# A nanobody against a DUF1330 domain-containing protein

A proline set within a helix is the most distinctive residue of this site on a DUF1330 domain-containing protein from the Terrabacteria group. Lysines and small residues flank it, and a strand of aliphatic side chains runs alongside. The binder is a nanobody of 115 residues.

Target sequence: MTIYALNLFDIADRDEYLAYSKRSPAEVGKHGGRVVALGQFNDSITGDIEPRKVLILVEWDSREAFDSYRDDPELADLHAHRENGSSSYIWHLFDRLDDLRPLLKIQ

Starting nanobody: QLQLVESGGGLVQAGGSMRLSCAASRNVLGYPVGWHRQAPGKQRELVAKIELVETDYADSVKGRFTISRDNTKNTVYLQMNSLKVEDTAVYYCAAFDNASGKQYWGQGTQVTVSS

Here is the predicted structure of the unmutated complex.
């Protein structure tokens, strides 16, 4: 099942995050993911969470594809760059939907 | 199945400018996207490449060519300034899918620089 991975975070160390972002598109791609949106914080209209400055939305072929990226021991150094380069990190997974009927219990 | 369509080629005088466009059939934001060229009797060569955080250029075009993108149009551009006769070639857009290891190519667009 295709999923979306929501990434909301702040850049804490520019050089560490640059090191991550130079390699991560290729490694994400090799594991069956693709970046589908990038955003820079504009404004908070409403919400209970502290705003983060960066939005990255990644589409993964499956939960297993995402897990293989997250847990690949060959990528330990790459994930360290992400962790050192970022702060206040939110990483949430969502099943892709074609419409809202499943959430509204409509057939 | 990713389709790439180049446009913007044609005839231009040396010293002139031209912009090539590469329209993708879907979002290529996370893909390495490049322009390659093949001059008569020569091997196809990478001219410029754009990735998520960096760009790269062949030495022969540095300072004259600029690669850019507009993700709202799924389009990558090559701005070519100070054109030389040796820039004459067929220019191809290419995108690399790291998941499959597959490179997708457009059909090419002819650029001819006259003296």
């Amino acid at each position: 099942m295709t999923i979306y991975a929501l990434n909301l975070f702040d850049i804490a160390d520019r050089d560490e995050y640059l090191a991550y972002s130079k390699r991560s598109p290729a490694e994400v791609g090799k594991h069956g993911g693709r970046v589908v949106a990038l955003g820079q914080f504009n404004d908070s209209i409403t919400g209970d969470i502290e705003p983060r400055k960066v939005l990255i939305l990644v589409e993964w072929d499956s939960r297993e594809a995402f897990d293989s990226y997250r847990d690949d021991p060959e990528l330990a150094d790459l994930h360290a760059h992400r962790e050192n380069g970022s702060s206040s990190y939110i990483w949430h997974l969502f099943d892709r939907l074609d419409d809202l009927r499943p959430l509204l219990k409509i057939q | 199945q990713l389709q790439l369509v180049e446009s913007g080629g044609g005839l231009v005088q040396a010293g002139g400018s031209m912009r090539l466009s590469c329209a993708a059939s879907r979002n290529v934001l996370g893909y390495p996207v490049g322009w390659h060229r093949q001059a008569p009797g020569k091997q196809r060569e990478l001219v410029a490449k754009i990735e998520l955080v960096e760009t790269d250029y062949a030495d022969s075009v540095k300072g004259r060519f600029t690669i850019s993108r507009d993700n709202t149009k799924n389009t990558v551009y090559l701005q070519m300034n100070s054109l030389k006769v040796e820039d004459t070639a067929v220019y191809y857009c290419a995108a690399f899918d790291n998941a499959s290891g597959k490179q997708y190519w457009g059909q090419g667009t002819q650029v001819t620089v006259s003296s």

All complexes here are modeled, and every binding outcome is a prediction drawn from them, not a measurement. Numbering is sequential along each chain and follows no antibody scheme. Each round alters the parent sequence, meaning the best design so far.

## CDR2 and the target helix

Round 1 puts valine in place of Leu52, tyrosine in place of Val53 and serine in place of Asn98. In the parent, Leu52 rests on target Pro25 and Leu38, Val53 on target Leu18, Ser21 and Lys22, and Asn98 on target Ala26 and Gly29. Together the substitutions yield a far looser predicted binder. The variant finds no reliable placement, perhaps because side chains along the helix change size all at once.

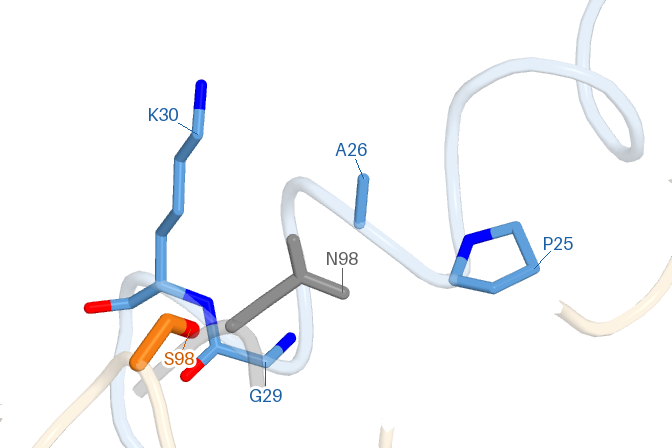
Serine (orange) in place of Asn98 (gray), with target Pro25, Ala26, Gly29 and Lys30 in blue. Here and below, any dashes link polar atoms that lie close in one sampled model; a bond that most other predictions lack is treated as absent in the text.

Round 2 puts glycine in place of Leu29, isoleucine in place of Val53 and glutamine in place of Glu54. Leu29 lies on target Val35, Ala37 and Leu38, Val53 sits against the helix, and Glu54 grazes target Lys22. With these substitutions, modeled binding appears greatly diminished. No dependable complex emerges. Stripping a hydrophobic side chain from the strand and removing a negative charge near a lysine are both plausible costs.

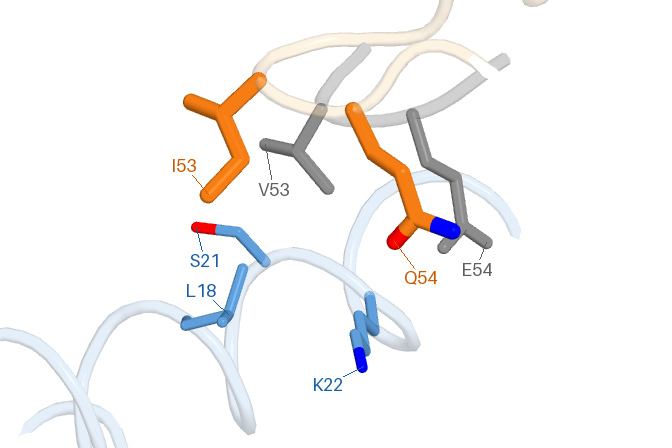
Isoleucine in place of Val53 and glutamine in place of Glu54, with target Leu18, Ser21 and Lys22.

## The CDR3 edge and the hydrophobic center

Round 3 puts glutamine in place of Gly101, a CDR3 residue with no lasting target contact. The variant is predicted to bind more strongly than the parent sequence, and replaces it. Gln101 lies against target Lys30, probably supplying reach that glycine lacks and a polar tip suited to a charged neighbor. Elsewhere, binder Glu54 forms a salt bridge with target Lys22, binder Asn98 hydrogen-bonds to the backbone of target Pro25, and binder Asn27 moves its hydrogen bond from the backbone of target Val36 to that of Val35.

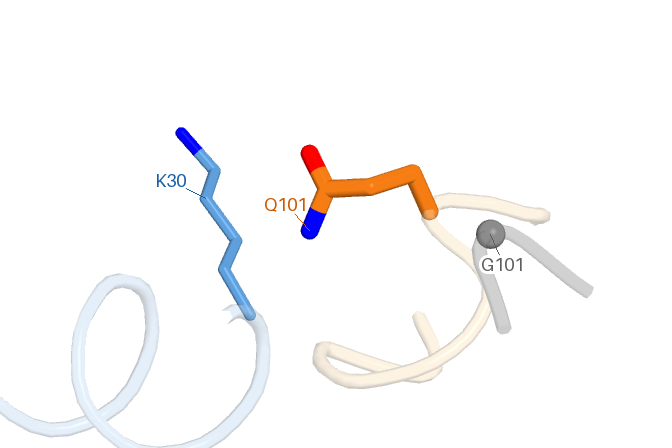
Glutamine in place of Gly101, with target Lys30.

Round 4 puts isoleucine in place of both Leu29 and Leu52, and aspartate in place of Glu51. Leu29 now touches target Val35, Val36 and Leu38, Leu52 touches target Pro25 and Leu38, and Glu51 has no regular partner. In predicted binding the set is an improvement, and all three are carried forward. Ile29 keeps Val35 and Leu38, Ile52 keeps the leucine's partners, Asp51 stays off the target, and binder Asn98 settles against target Pro25. Beta-branched side chains may fit this aliphatic surface better, though no substitution can be credited alone.

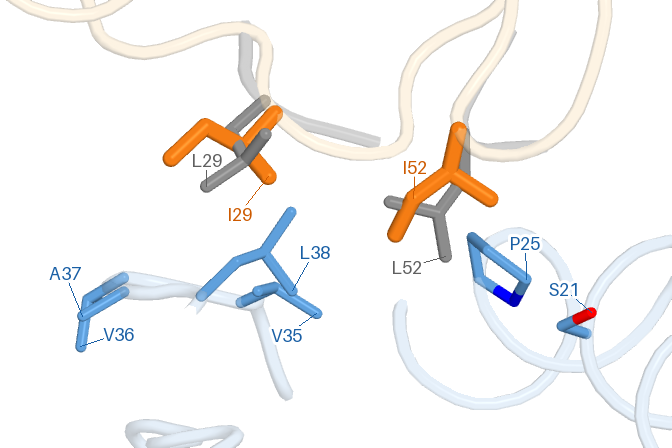
Isoleucines in place of Leu29 and Leu52, with target Ser21, Pro25, Val35, Val36, Ala37 and Leu38.

Round 5 puts glutamate in place of Gln103, which makes no consistent contact from CDR3. The substitution is predicted to be about neutral for binding, and the parent stays. Glu103 also stays clear of the target, so its charge probably has little to act on. Binder Ile29 picks up target Val36 without evident benefit.

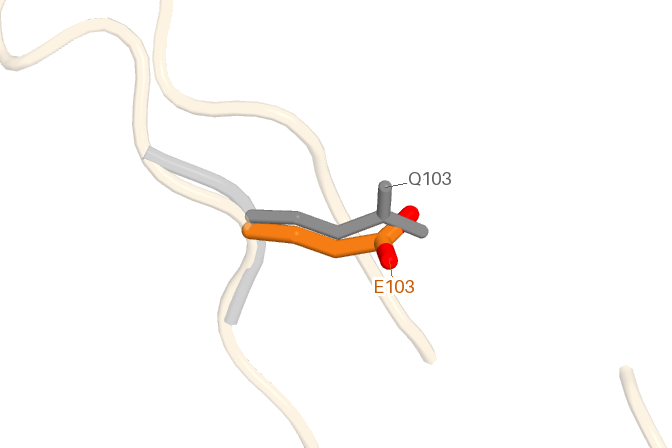
Glutamate in place of Gln103, with no target residue near enough to draw.

Round 6 puts threonine in place of Val28, a CDR1 residue that does not engage the target. This yields a predicted binder roughly equivalent to the parent, and is not kept. Thr28 finds no partner, while Ile29 again adds target Val36. A similarly shaped side chain outside the contact surface seems to matter little.

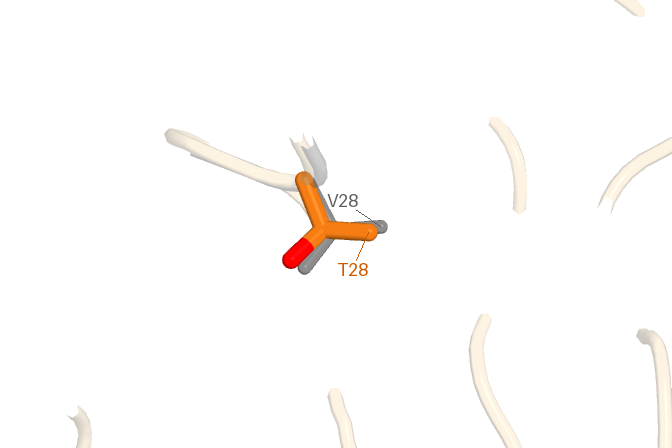
Threonine in place of Val28, with no target residue near enough to draw.

Round 7 puts leucine in place of both Ile29 and Ile52, and glycine in place of Gln101. Between them the isoleucines cover target Pro25, Val35 and Leu38, and Gln101 meets target Lys30. With these reversions, computed binding appears sharply diminished. Leu29 spreads over target Val35 through Leu38, but Leu52 loses Leu38, Gly101 loses Lys30, and binder Asn98 no longer rests on Pro25. Wider coverage of the strand apparently cannot offset these losses, and Asp51, the only change left from the start, does not sustain the gains by itself.

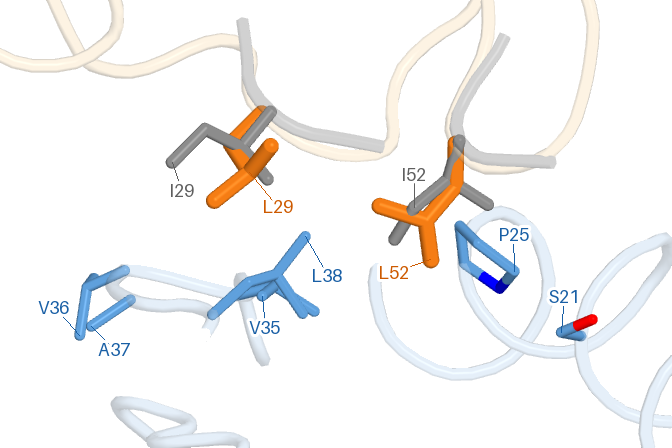
Leucines in place of Ile29 and Ile52, with target Ser21, Pro25, Val35, Val36, Ala37 and Leu38.

Round 8 puts tryptophan in place of Ile29, which contacts target Val35 and Leu38. The variant is predicted to bind far less strongly than the parent. It cannot be placed on the target with confidence, which suggests that the indole ring is too bulky for the space beside the strand.

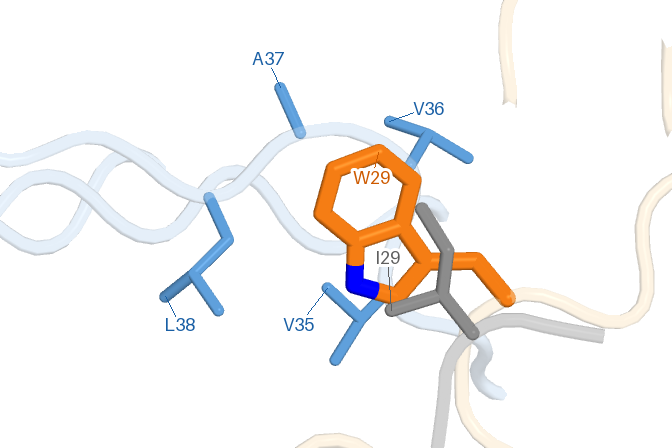
Tryptophan in place of Ile29, with target Val35, Val36, Ala37 and Leu38.

## The loops around target Pro25 and Lys30

Round 9 puts leucine in place of Asn98. The asparagine touches target Pro25 and Ala26, hydrogen-bonds to the Pro25 backbone, and shares a main-chain hydrogen bond with target Lys30. In predicted binding, this is a step backward. Leu98 keeps the packing but not the hydrogen bonds. A small polar side chain probably suits this stretch of accessible backbone better than a hydrocarbon does.

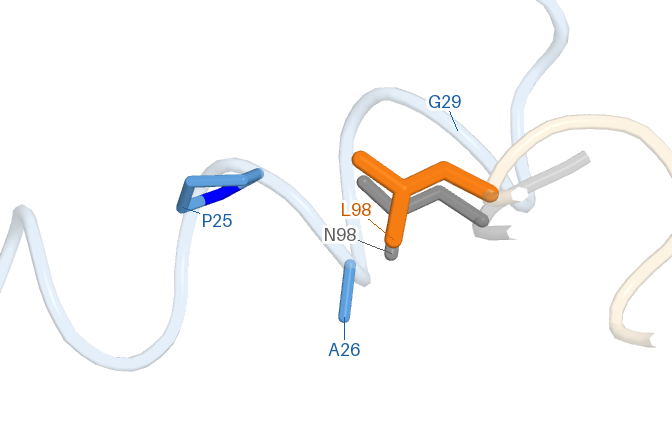
Leucine in place of Asn98, with target Pro25, Ala26 and Gly29.

Round 10 puts glutamate in place of Tyr31 and methionine in place of Val33, CDR1 residues without persistent target contacts. The pair is predicted to benefit binding and enters the parent sequence. Neither new residue engages the target either. Binder Ile29 gains target Val36, and binder Asn98 loses its hydrogen bond to target Pro25, so that bond appears dispensable. The contacts do not explain the gain, although an indirect effect on loop shape is possible.

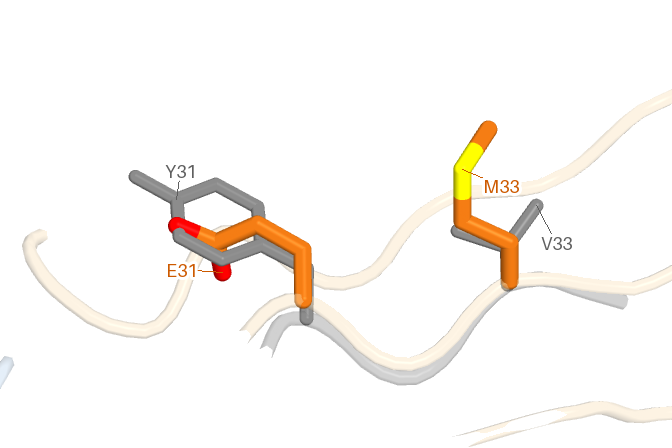
Glutamate in place of Tyr31 and methionine in place of Val33, with no target residue near enough to draw.

Round 11 puts aspartate in place of Glu54, the salt-bridge partner of target Lys22, and leucine in place of Gln101, which leans on target Lys30. The pair yields a looser predicted binder. Asp54 keeps the bridge, Leu101 still meets Lys30, and Asn98 regains its bond to target Pro25, so no lost contact accounts for the decline. The shorter acid or the missing amide could be responsible.

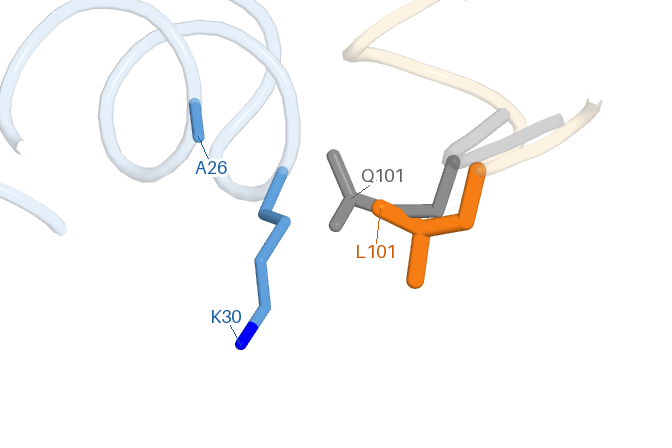
Leucine in place of Gln101, with target Ala26 and Lys30.

Round 12 puts isoleucine in place of Gln101, the neighbor of target Lys30, with nothing else changed. In its presence, modeled binding appears diminished. Ile101 still touches Lys30, while binder Asn98 trades its packing on target Pro25 for a hydrogen bond to that residue's backbone. Reaching the lysine seems insufficient, and a flexible side chain with a polar end probably suits it better.

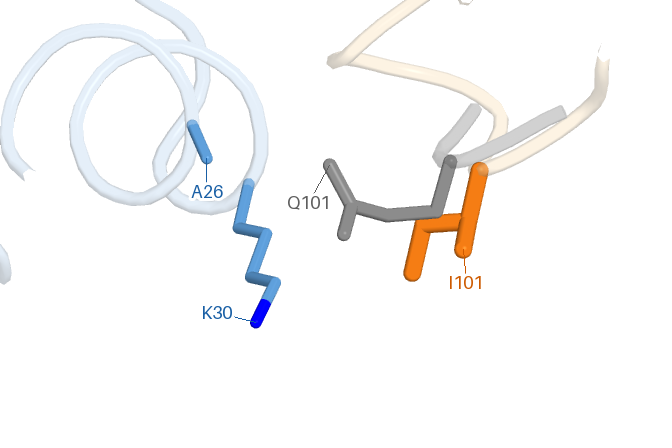
Isoleucine in place of Gln101, with target Ala26 and Lys30.

Round 13 puts valine in place of Ile29, serine in place of Gly30 and tyrosine in place of Asn98. Ile29 covers target Val35, Val36 and Leu38, Gly30 just brushes target Pro25, and Asn98 rests on target Pro25 and Ala26. The variant is expected to bind less strongly than the parent. Val29 loses Val36, Ser30 meets Pro25 and Val35, and Tyr98 extends to target Gly29. Thinner packing on the strand or crowding at the helix may outweigh the added contacts.

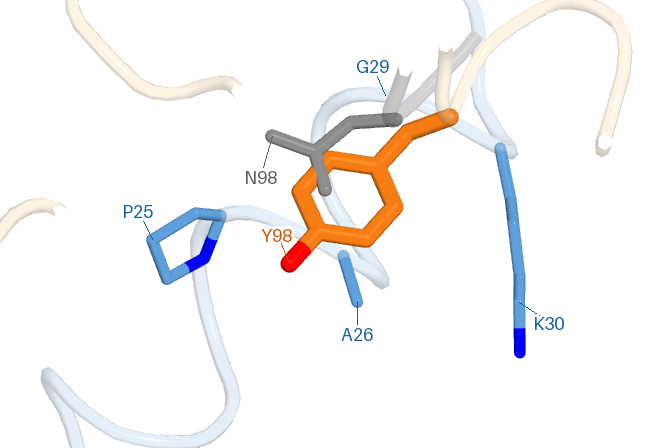
Tyrosine in place of Asn98, with target Pro25, Ala26, Gly29 and Lys30.

## CDR1 and the target strand

Round 14 puts leucine in place of Ile29, serine in place of Val53 and aspartate in place of Gln101. Ile29 lies on the strand, Val53 on target Leu18, Ser21 and Lys22, and Gln101 on target Lys30. In predicted binding, the set is a large step backward. No trustworthy pose results, so the cause is uncertain, but serine would give up the hydrophobic surface that valine offers the helix.

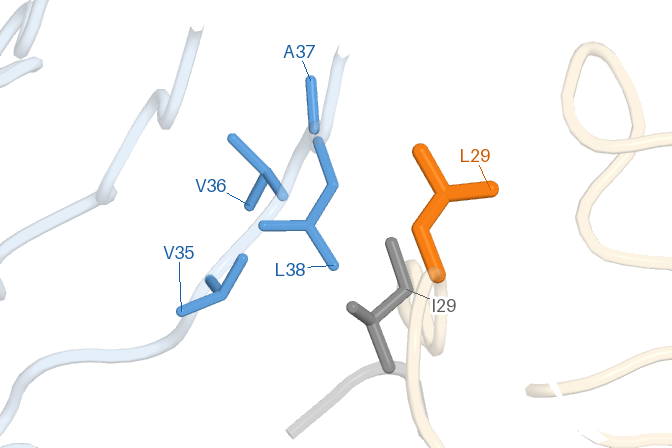
Leucine in place of Ile29, with target Val35, Val36, Ala37 and Leu38.

Round 15 puts phenylalanine in place of Ile29, which sits on target Val35, Val36 and Leu38. The substitution is predicted to be highly detrimental to binding. Phe29 keeps those partners and adds target Ala37, so the contacts alone do not explain it. Taken with tryptophan, the result suggests that an aromatic ring fits here much less well than a compact aliphatic group.

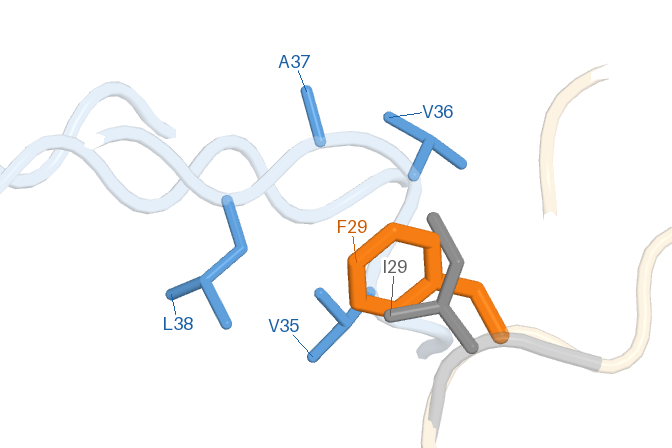
Phenylalanine in place of Ile29, with target Val35, Val36, Ala37 and Leu38.

Round 16 puts phenylalanine in place of Gly30, which skims target Pro25, and leucine in place of Asn98, which touches target Pro25 and Ala26. The pair yields a much looser predicted binder. Phe30 lies on target Pro25 and Val35 and Leu98 keeps the asparagine's partners, but binder Ile52 loses target Leu38 and binder Glu54 loses its salt bridge. The ring may wedge CDR2 away, though Leu98 was already unfavorable alone.

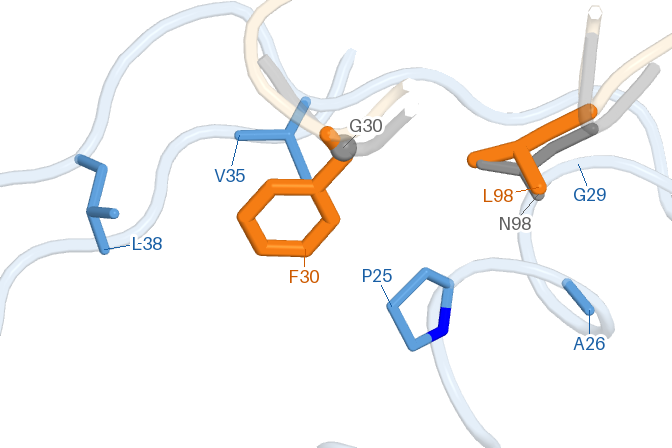
Leucine in place of Asn98 and phenylalanine in place of Gly30, with target Pro25, Ala26, Gly29, Val35 and Leu38.

Round 17 puts lysine in place of Ile29, on the target strand, and methionine in place of Gln101, beside target Lys30. With both present, computed binding appears severely diminished. The complex has no convincing arrangement. Burying a charge against valines and leucine is a likely penalty, and methionine's share cannot be separated.

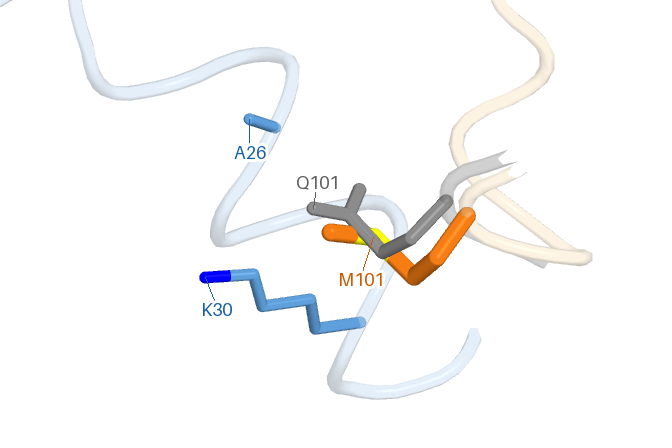
Methionine in place of Gln101, laid onto the earlier design's pose, with target Ala26 and Lys30.

## The rim near target Arg34

Round 18 puts glycine in place of both Asn27 and Asn98, and aspartate in place of Ala99. Asn27 hydrogen-bonds to the backbone of target Val35, Asn98 rests on target Pro25 and Ala26, and Ala99 lightly meets target Gly29. The variant is predicted to bind much less strongly than the parent. Asp99 forms a salt bridge with target Arg34, but Gly27 disengages and Gly98 only grazes target Gly29 and Lys30. An ion pair at the rim probably cannot replace the asparagines, and the glycines may also loosen the loops.

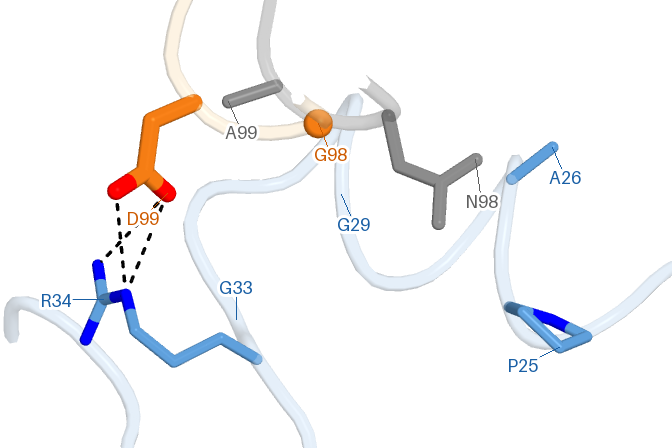
Glycine in place of Asn98 and aspartate in place of Ala99, with target Pro25, Ala26, Gly29, Gly33 and Arg34.

Round 19 puts phenylalanine in place of Asn27, bonded to the backbone of target Val35, and histidine in place of Ala99, just within reach of target Gly29. In predicted binding, this is a major step backward. His99 lies against target Gly32, Gly33, Arg34 and Asp61 and hydrogen-bonds to Asp61. Phe27 has no stable contact, however, and binder Arg26 comes close to target Arg34. The lost backbone bond and repulsion between the arginines may outweigh what histidine adds.

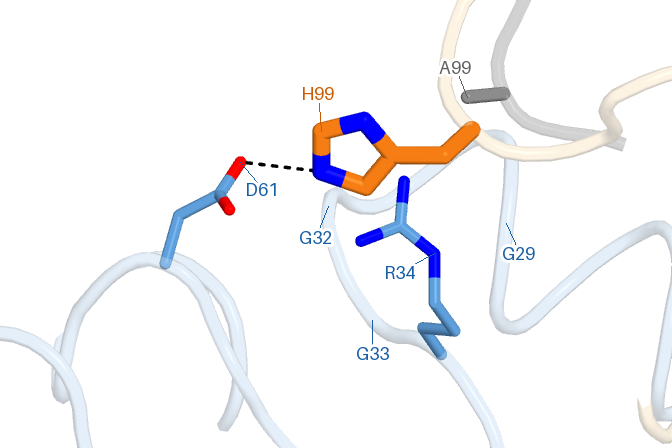
Histidine in place of Ala99, with target Gly29, Gly32, Gly33, Arg34 and Asp61.

## The whole interface

The best design is the parent sequence from round 10, carrying Ile29, Glu31, Met33, Asp51, Ile52 and Gln101. It is predicted to bind far better than the start, and its interface is modeled with confidence.

Final nanobody: QLQLVESGGGLVQAGGSMRLSCAASRNVIGEPMGWHRQAPGKQRELVAKIDIVETDYADSVKGRFTISRDNTKNTVYLQMNSLKVEDTAVYYCAAFDNASQKQYWGQGTQVTVSS

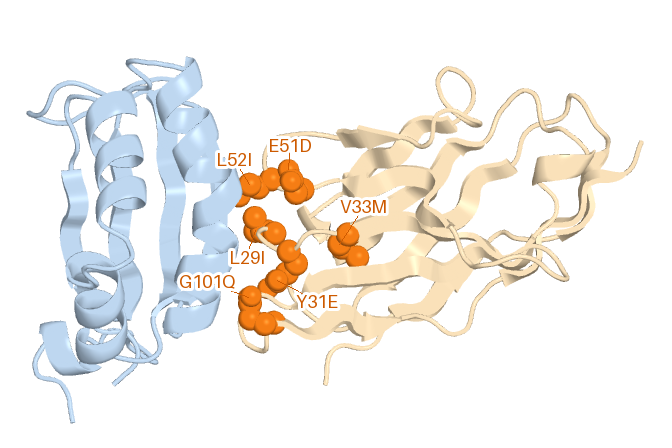
The final complex, with the target pale blue, the binder pale orange and side chains that differ from the start as orange spheres.

The predictions favor compact aliphatic side chains at the center: binder Ile29 on target Val35, Val36 and Leu38, binder Ile52 on target Leu38, and binder Val53 on target Leu18, Ser21 and Lys22. Around them they favor polar residues, with Asn27 bonding to the backbone of target Val35, Glu54 pairing with target Lys22, Asn98 resting on target Pro25 and Ala26, and Gln101 reaching target Lys30. Binder Glu31, Met33 and Asp51 arrive in favorable combinations, but their individual roles are unresolved.

The predictions disfavor aromatic rings at binder position 29, leucine at 98 and isoleucine at 101, each tested alone. Combined substitutions also argue, less directly, against charge or glycine at 29, bulk at 30, and giving up Asn27 for new contacts near target Arg34. In these models, a side chain of fitting shape and polarity counts for more than one that touches more of the target.